Engineer: The target is a fimbrial-type adhesion domain-containing protein from Burkholderiales.

Target sequence: MKKILFGLTILSAFAAAGAQAESTIGARGNINFVGSINADSCTVRSPGASSSGANMLVDMGPVSAKTLGTEATPATSAGGITSISKNIDMQIECATGTKVELKLAPTATSGKGIAVTGGAQNVQIMLVSDQTILDFTSGTAKLEAPYADGAINIPLTAYYTRKAGAEVADVVGGQANATVAYELSYE

Starting minibinder: QFKPEKTNVLFFSAGYIGGDDKDFDKDYKEDLKEVKEEIKKNDLEELDKLVDESFEKNYKAYKASQ

The two are predicted to dock like this:
């Protein structure tokens, strides 16, 4: 029965079960992969954003072109003053977990940054975590944190910057919006 | 491995990038319309009220800064 049942289940379940992998530790030989993940097991908030469900609005506010830094130095404008920034900080709570990974995928990239839509030209968004510039050149960036007691905070700060090679005088004012998909996983 | 049930988004919205532009009131209205169209296109209409609130706040902040 067990062998016939497994054989029948495998044949019947190929259409249904194509999403699962198992690992074994000593008992019947079942292998439990850490990160058998239900999205309902984790919640994500940002105190720097406004939320409707899991989708978040990051209000970057009005920004003067004179305060924009560069891709390499987002936090410092051409005049050497601190650029305007928005602290996003992702707060993650999971029912169970070990290590947490946050994957960010902009709809469109601009150099290492996030491309914007709207009337503004020669600007982009740069994300910085714990003084490390996130590089979106490949289309995504990942942030990892070990899951500890309670909530995990992933530092995340956003800046508008000039595009690579653009001068402040090249910036055309206007609205600058962007959409960034995020995926949370844990092991 | 992990496979999320639904892709979630961070939607970045700015008031205005620029200087003392006399076209700000016109650009603000056009930009709000464009953002609302982008939200609808991406099935993010749940953010519609938050976008209105963000734009109104940023408009008032810009006018106060002149």
């Amino acid at each position: 029965m067990k062998k016939i049942l497994f054989g029948l289940t495998i044949l019947s379940a190929f259409a249904a079960a194509g999403a699962q992998a198992e690992s074994t530790i000593g008992a019947r030989g079942n292998i439990n992969f850490v990160g058998s993940i239900n999205a309902d097991s984790c919640t994500v908030r940002s105190p720097g954003a406004s939320s409707s469900g899991a989708n978040m609005l990051v209000d970057m506010g009005p920004v003067s072109a004179k305060t924009l830094g560069t891709e390499a130095t987002p936090a410092t404008s051409a005049g050497g003053i601190t650029s305007i920034s928005k602290n996003i900080d992702m707060q993650i709570e999971c029912a169970t977990g070990t290590k947490v990974e946050l994957k960010l995928a902009p709809t469109a990239t601009s150099g290492k940054g996030i491309a914007v839509t709207g009337g503004a030209q020669n600007v982009q968004i740069m994300l910085v975590s714990d003084q490390t510039i996130l590089d979106f050149t490949s289309g995504t960036a990942k942030l990892e944190a070990p899951y500890a007691d309670g909530a995990i905070n992933i530092p995340l700060t956003a800046y508008y910057t000039r595009k690579a090679g653009a001068e402040v005088a090249d910036v055309v004012g206007g609205q600058a919006n962007a959409t960034v998909a995020y995926e949370l996983s844990y092991e | 491995q992990f496979k999320p049930e639904k892709t979630n988004v961070l939607f970045f919205s700015a008031g205005y990038i620029g200087g003392d532009d006399k076209d700000f009131d016109k650009d603000y209205k056009e930009d709000l319309k464009e953002v609302k169209e982008e939200i609808k296109k991406n099935d993010l209409e749940e953010l519609d009220k938050l976008v209105d609130e963000s734009f109104e706040k940023n408009y008032k902040a810009y006018k106060a800064s002149q």

Analyst: All structures and binding effects here are computed, not measured.

Engineer: I only have budget for variants predicted to improve binding. Does Phe11→Ala in the binder qualify?

Analyst: It doesn't; predicted binding goes down. Phe11, in the binder's first strand, forms backbone hydrogen bonds with the target's Met56 and Val58 and rests against its Ala178. With alanine, no reliable complex emerges. Alanine can make the same backbone bonds, so the ring probably supplies packing or steadies the strand.

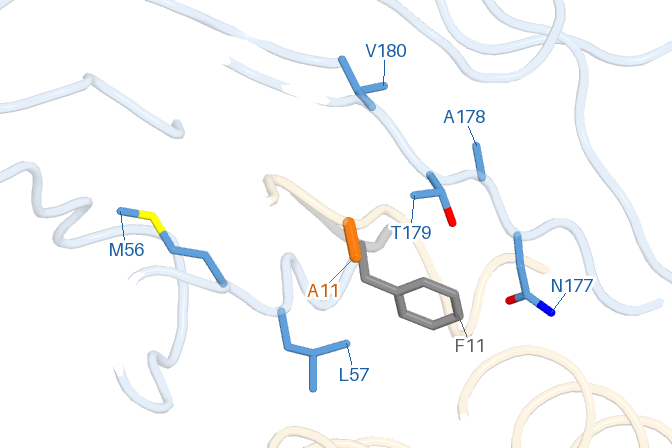
Phe11→Ala overlaid on the earlier pose near target Met56, Ala178 and Thr179, with the old side chain gray, the new one orange and target residues blue. Throughout, dashed lines are the polar contacts of just the one model drawn; a bond that most other predictions lack is treated as absent in the text.

Engineer: Compare Ala14→Tyr/Gly18→Met/Glu38→Leu with the working design: which is predicted to bind more tightly?

Analyst: The working design. Loop residue Ala14 only grazes the target's Met60, Gly61 and Asn177. Gly18, in the second strand, pairs with the backbone of target Val63 and Ala65, and Glu38, in the first helix, hydrogen-bonds to target Thr117. The variant's placement is uncertain, and no single mutation can be blamed.

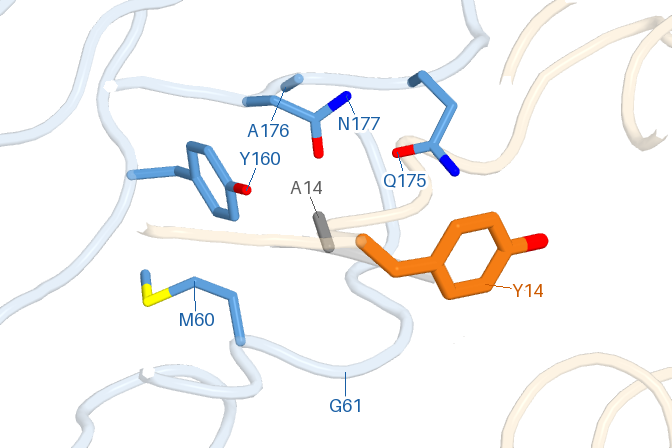
Ala14→Tyr near target Met60, Gly61 and Asn177.

Engineer: Where does Pro4→Arg/Leu10→Trp/Leu47→His land?

Analyst: Below the working design in predicted binding, with no dependable pose. Pro4 hardly contacts the target, but first-strand Leu10 nestles against target Met56 and Met90, and Leu47, in the second helix, against target Asn55 and Met56. Tryptophan may be too bulky, or histidine too polar, around those methionines.

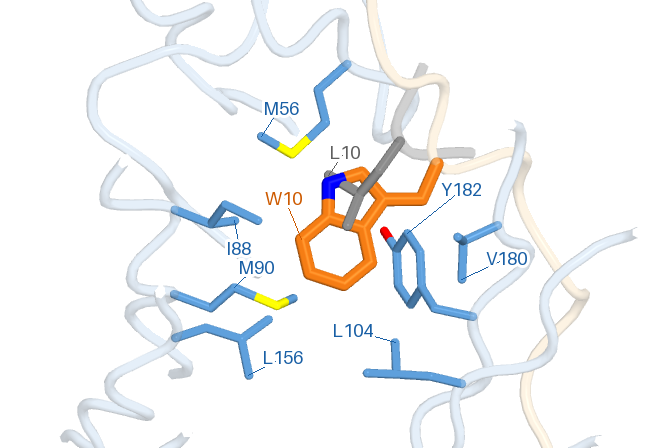
Leu10→Trp near target Met56, Met90 and Val180.

Engineer: Is predicted binding better after Phe12→Tyr/Leu50→Met/Ser54→Tyr, or not?

Analyst: Not. It's worse, and the binder's position is unresolved. First-strand Phe12 fills a hydrophobic pocket that includes the target's Val58, Met60, Ile88, Ile125 and Leu127, where a hydroxyl could be costly to bury. The second helix changes too, though, where Leu50 touches target Ser50 and Ser51, and Ser54 hydrogen-bonds to target Asp59.

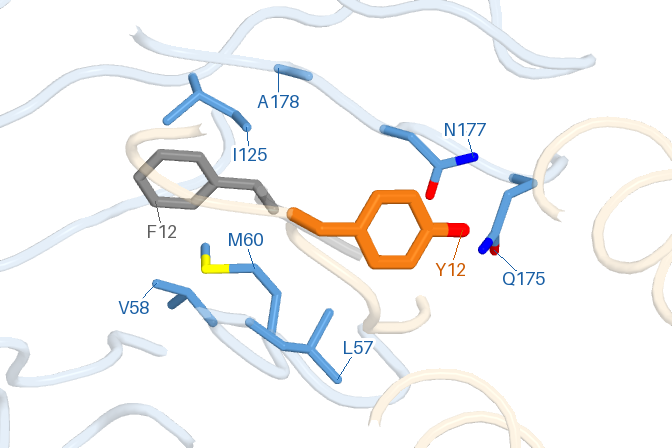
Phe12→Tyr overlaid on the earlier pose near target Val58, Met60 and Ile125.

Engineer: Does Phe2→Tyr/Leu10→Asn/Leu50→Pro earn a place in the budget?

Analyst: No; predicted binding drops sharply, and no convincing complex forms. Phe2 is a loop residue with only glancing contact. The likelier problems are a polar asparagine against the target's methionines and a proline interrupting the binder's second helix.

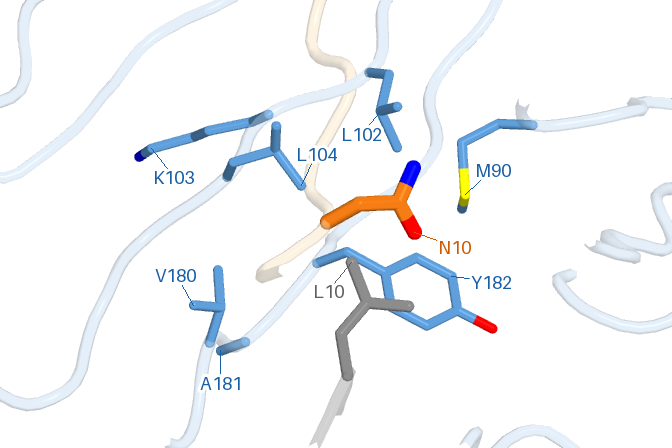
Leu10→Asn overlaid on the earlier pose near target Met90, Val180 and Tyr182.

Engineer: Which looks tighter, Glu38→Tyr or the working design?

Analyst: Neither; they are predicted to be about equivalent. The glutamate's hydrogen bond to target Thr117 gives way to tyrosine packing against target Thr179. That bond appears replaceable, but the trade gains nothing, so Glu38 stays.

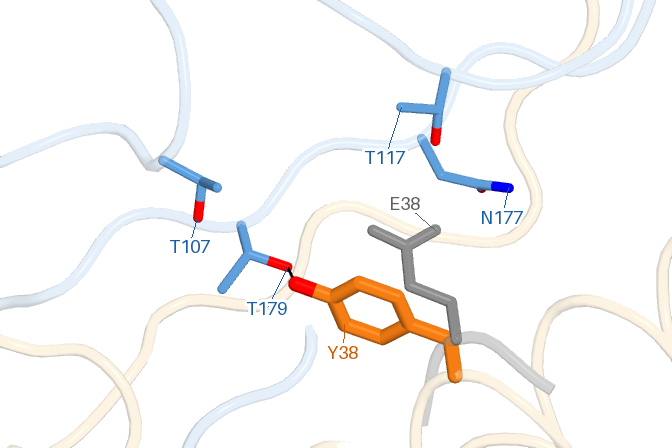
Glu38→Tyr near target Thr117 and Thr179.

Engineer: Where does Glu5→Asp/Gly19→Lys/Ser54→Ala fall?

Analyst: Far above the working design in the predictions, so all three mutations carry forward. Gly19, in the loop after the second strand, has no stable contact. Lysine there reaches the target's backbone, hydrogen-bonding to Val168, Ala169 and Val171 and lying against Val171. Its long chain and terminal amine suit exposed carbonyls.

Binder Ala54 gives up serine's hydrogen bond to target Asp59 but still touches it, while position 5 remains uninvolved. Binder Ala14 also gains a backbone bond with target Gly61. The lysine is the plausible driver, though it isn't isolated.

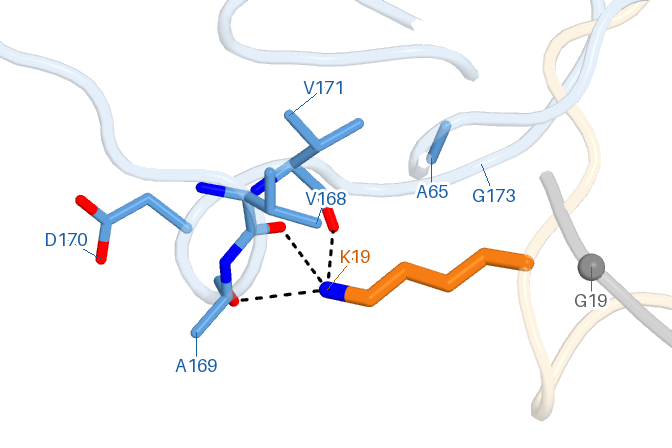
Gly19→Lys near target Val168, Ala169 and Val171.

Engineer: Does Phe2→Asp/Phe11→Tyr/Phe12→Lys improve predicted binding?

Analyst: No, it's much worse, with no trustworthy pose. Phe2 has no lasting contact to lose, and tyrosine keeps a ring at 11, beside target Asn177, Ala178 and Thr179. Suspicion falls on Lys12, which would bring a charge into the hydrophobic pocket.

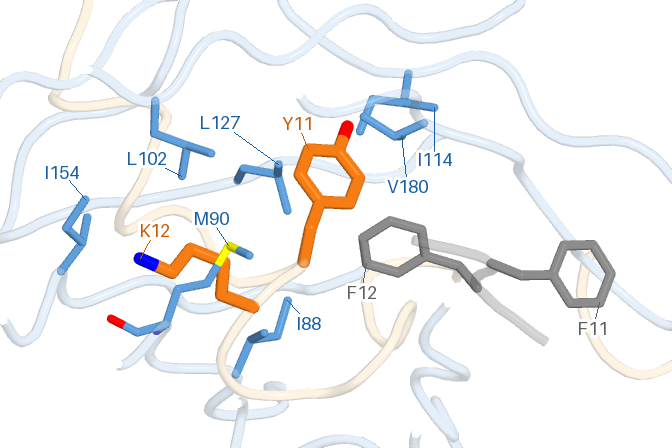
Phe12→Lys and Phe11→Tyr overlaid on the earlier pose, with target Ile88, Leu127 and Val180.

Engineer: Is Val9→Leu/Phe12→Leu/Leu47→Ala worth funding?

Analyst: It isn't; predicted binding falls steeply and the docking becomes uncertain. Val9 sits against target Asn55 and Thr179, and its branched shape favors a strand. Leucine may underfill Phe12's pocket, and alanine at 47 offers target Met56 less surface. Staying hydrophobic is apparently not enough.

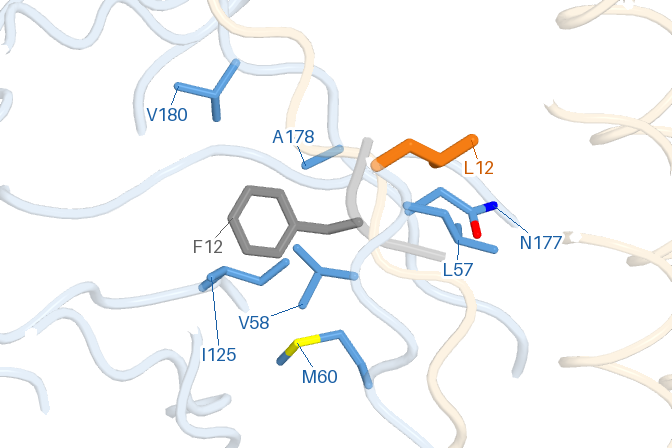
Phe12→Leu overlaid on the earlier pose near target Val58, Met60 and Ile125.

Engineer: Between Asn42→Leu and the working design, which is expected to hold tighter?

Analyst: The working design, by a wide margin. Either side chain at this first-helix position merely brushes target Thr179. Elsewhere, binder Ala14, Gly15 and Lys19 lose hydrogen bonds to target Gly61, Gln175 and Val168, respectively. The local contacts don't explain those losses.

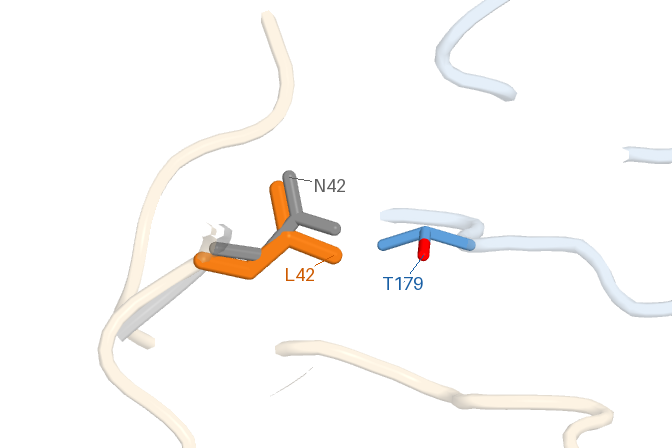
Asn42→Leu near target Thr179.

Engineer: Where does Val9→Ile/Phe11→Trp/Leu44→Phe rank?

Analyst: Far below the working design in predicted binding. Ile9 keeps valine's contacts and adds target Asn30. Trp11 keeps its backbone bonds but loses the packing against target Asn177, Ala178 and Thr179, while position 44, in the second helix, remains marginal. The binder shifts, and its Ser13 loses a hydrogen bond to target Asn177. The larger side chains may prevent the strand from seating well.

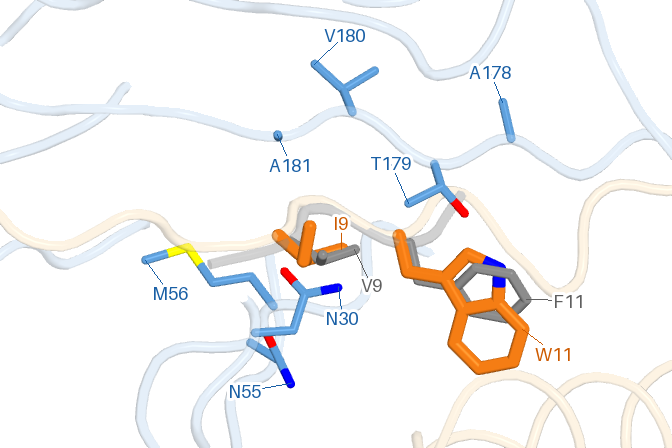
Val9→Ile and Phe11→Trp near target Asn30, Asn55 and Thr179.

Engineer: Is binding expected to be better after Pro4→Asp/Ala14→Asp/Glu46→Asp?

Analyst: No, far worse. Asp14 retains the backbone bond with target Gly61 but puts a negative charge near target Asp59, and binder Ser13 loses its bond to target Asn177. Asp4 makes no stable contact, and second-helix Asp46 preserves glutamate's bonds to target Ser52 and Asn55. Repulsion at 14 is the most plausible cause.

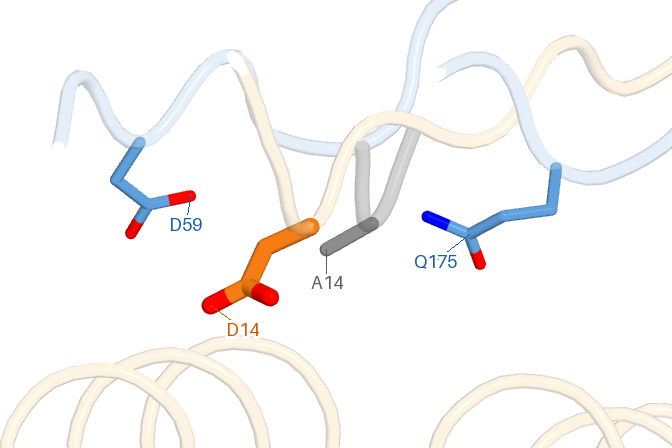
Ala14→Asp near target Asp59 and Gln175.

Engineer: Does Leu50→Ser qualify for the budget?

Analyst: It qualifies; predicted binding goes up, and this becomes the working design. Binder position 50 trades contact with target Ser50 and Ser51 for target Leu57. Binder Leu44 regains contact with target Asn55, and Glu46 adds a hydrogen bond to that residue's backbone, although binder Phe11 and Val35 lose some packing. The smaller side chain may let the helix settle differently.

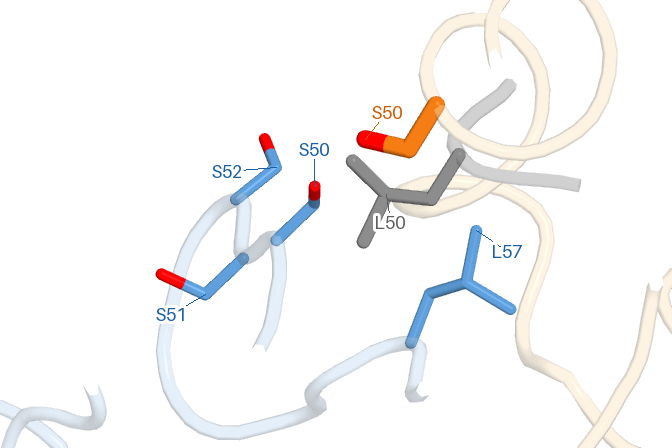
Leu50→Ser near target Ser50, Ser51 and Leu57.

Engineer: Compare Pro4→Leu/Gly18→Ile/Ser50→Leu with that design: which is modelled as tighter?

Analyst: The variant, which becomes the working design. Ile18 keeps glycine's backbone bonds with target Val63 and Ala65 and adds packing against target Pro62 and Val63. Isoleucine also suits a strand better than glycine does. Leu4 contacts target Leu184, whereas proline touches Ala181.

Binder Leu50 returns to the target's serines, and Glu46's extra bond disappears. Since serine at 50 helps on its own, the gain probably comes from Ile18, Leu4 or both.

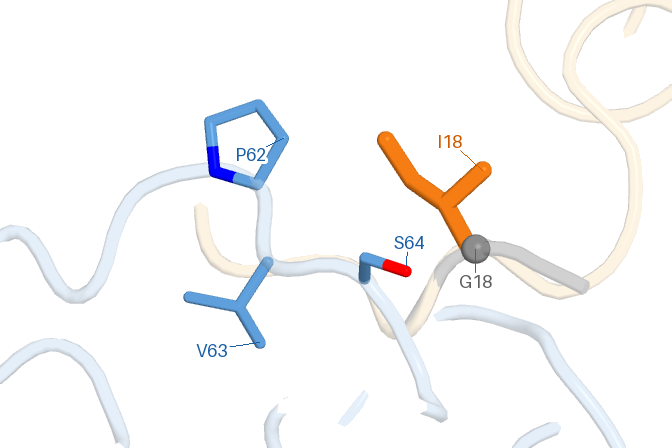
Gly18→Ile near target Pro62, Val63 and Ser64.

Engineer: Where does Leu10→Tyr/Leu47→Phe/Val51→Thr land?

Analyst: Far below it in the predictions, without a credible pose. Leu10 now lies against target Met56 and Tyr182, Leu47 against target Asn55 and Met56, and second-helix Val51 against target Leu57. The new rings may crowd that surface, and threonine adds a hydroxyl to a hydrophobic contact.

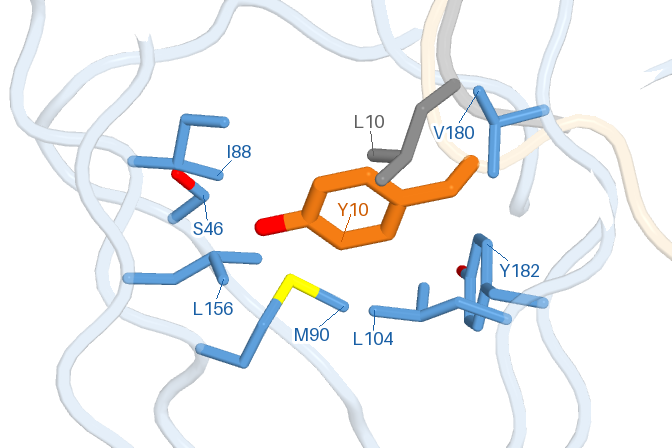
Leu10→Tyr overlaid on the earlier pose near target Met90, Val180 and Tyr182.

Engineer: Is predicted binding better after Leu44→Asp, or not?

Analyst: Not. It's worse. Leucine leans on target Asn55, whereas aspartate hydrogen-bonds to target Ser52 and Asn55. But binder Glu46 loses its own bonds to both, and binder Leu10 loses contact with target Tyr182. The aspartate seems to compete for partners that are already engaged.

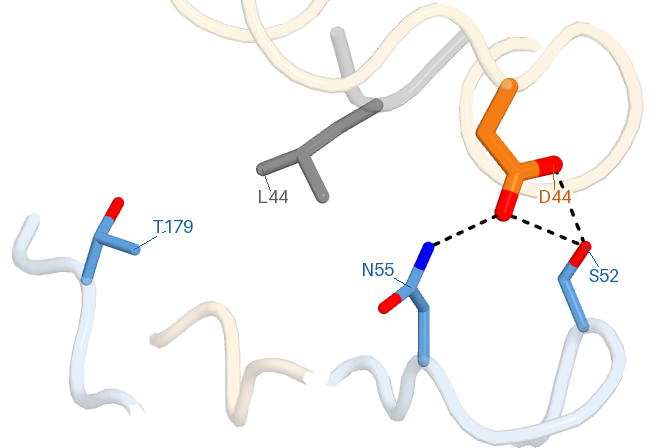
Leu44→Asp near target Ser52 and Asn55.

Engineer: Does Phe12→Ser/Ile17→Val/Glu46→Tyr make the budget?

Analyst: It doesn't; predicted binding plunges, and no reliable complex appears. Serine would leave Phe12's pocket largely empty. Valine shortens second-strand Ile17, which fills another hydrophobic site around target Ala65, Leu68, Val123 and Tyr160. Tyrosine may disrupt Glu46's bonds to target Ser52 and Asn55. Any of these could contribute.

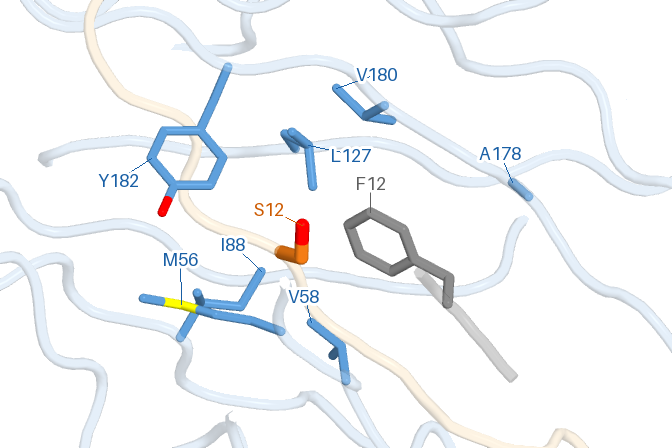
Phe12→Ser overlaid on the earlier pose near target Val58, Ile88 and Leu127.

Engineer: Which is predicted to bind more tightly, Lys19→Arg/Phe24→Ala/Leu47→Phe or the working design?

Analyst: The working design, by far. Arginine keeps the charge but loses lysine's hydrogen bonds to target Val168 and Val171 and only skims that loop, which suggests geometry matters here. Alanine removes first-helix Phe24's contact with target Pro62. Phe47 adds contact with target Leu57, but binder Leu44, Glu46 and Leu50 each lose some of their hold nearby.

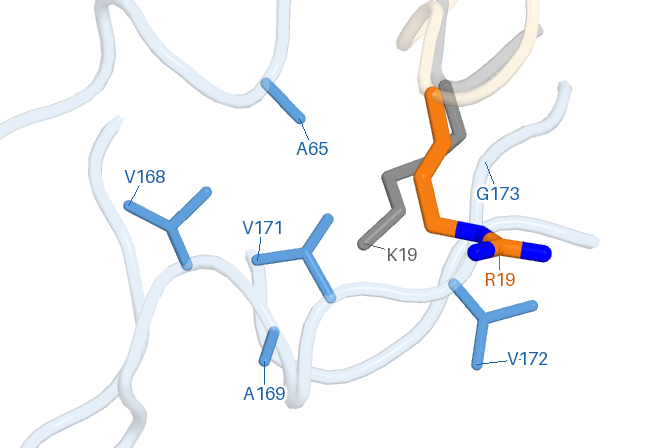
Lys19→Arg near target Val168, Val171 and Gly173.

Engineer: Which design is best overall?

Analyst: The one carrying Pro4→Leu/Glu5→Asp/Gly18→Ile/Gly19→Lys/Ser54→Ala. It is predicted to bind far better than the starting design, with a confidently modelled interface.

Final sequence: QFKLDKTNVLFFSAGYIIKDDKDFDKDYKEDLKEVKEEIKKNDLEELDKLVDEAFEKNYKAYKASQ

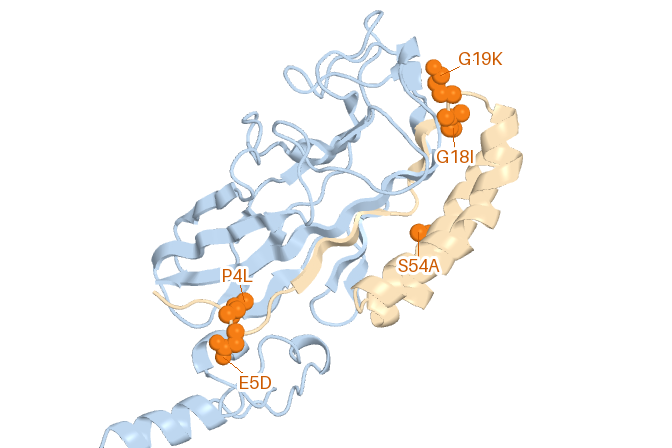
The final complex, with the target pale blue, the binder pale orange and side chains that differ from the start as orange spheres.

Engineer: What does this target want from a binder?

Analyst: The predictions favor strands that pair with the target's backbone and supply well-fitted hydrophobic side chains. In the binder, that means leucine at 10, phenylalanine at 11 and 12, and isoleucine at 17. Isoleucine at 18 and lysine at 19 appear to extend the grip, though each arrives with other mutations.

Along the binder's second helix, the predictions favor keeping Glu46 bonded to target Ser52 and Asn55, with Leu47 and Val51 packing alongside. Lys57 and Asn58 engage target Asp59 but are untested. Position 50 accommodates serine or leucine, and 38 glutamate or tyrosine.

They argue against trimming Phe11, putting leucine at 42, or adding an aspartate at 44 to compete with Glu46. More tentatively, since these come from combined mutations, they disfavor replacing Leu10 or Phe12, swapping Lys19 for arginine, and placing a negative charge near the target's Asp59.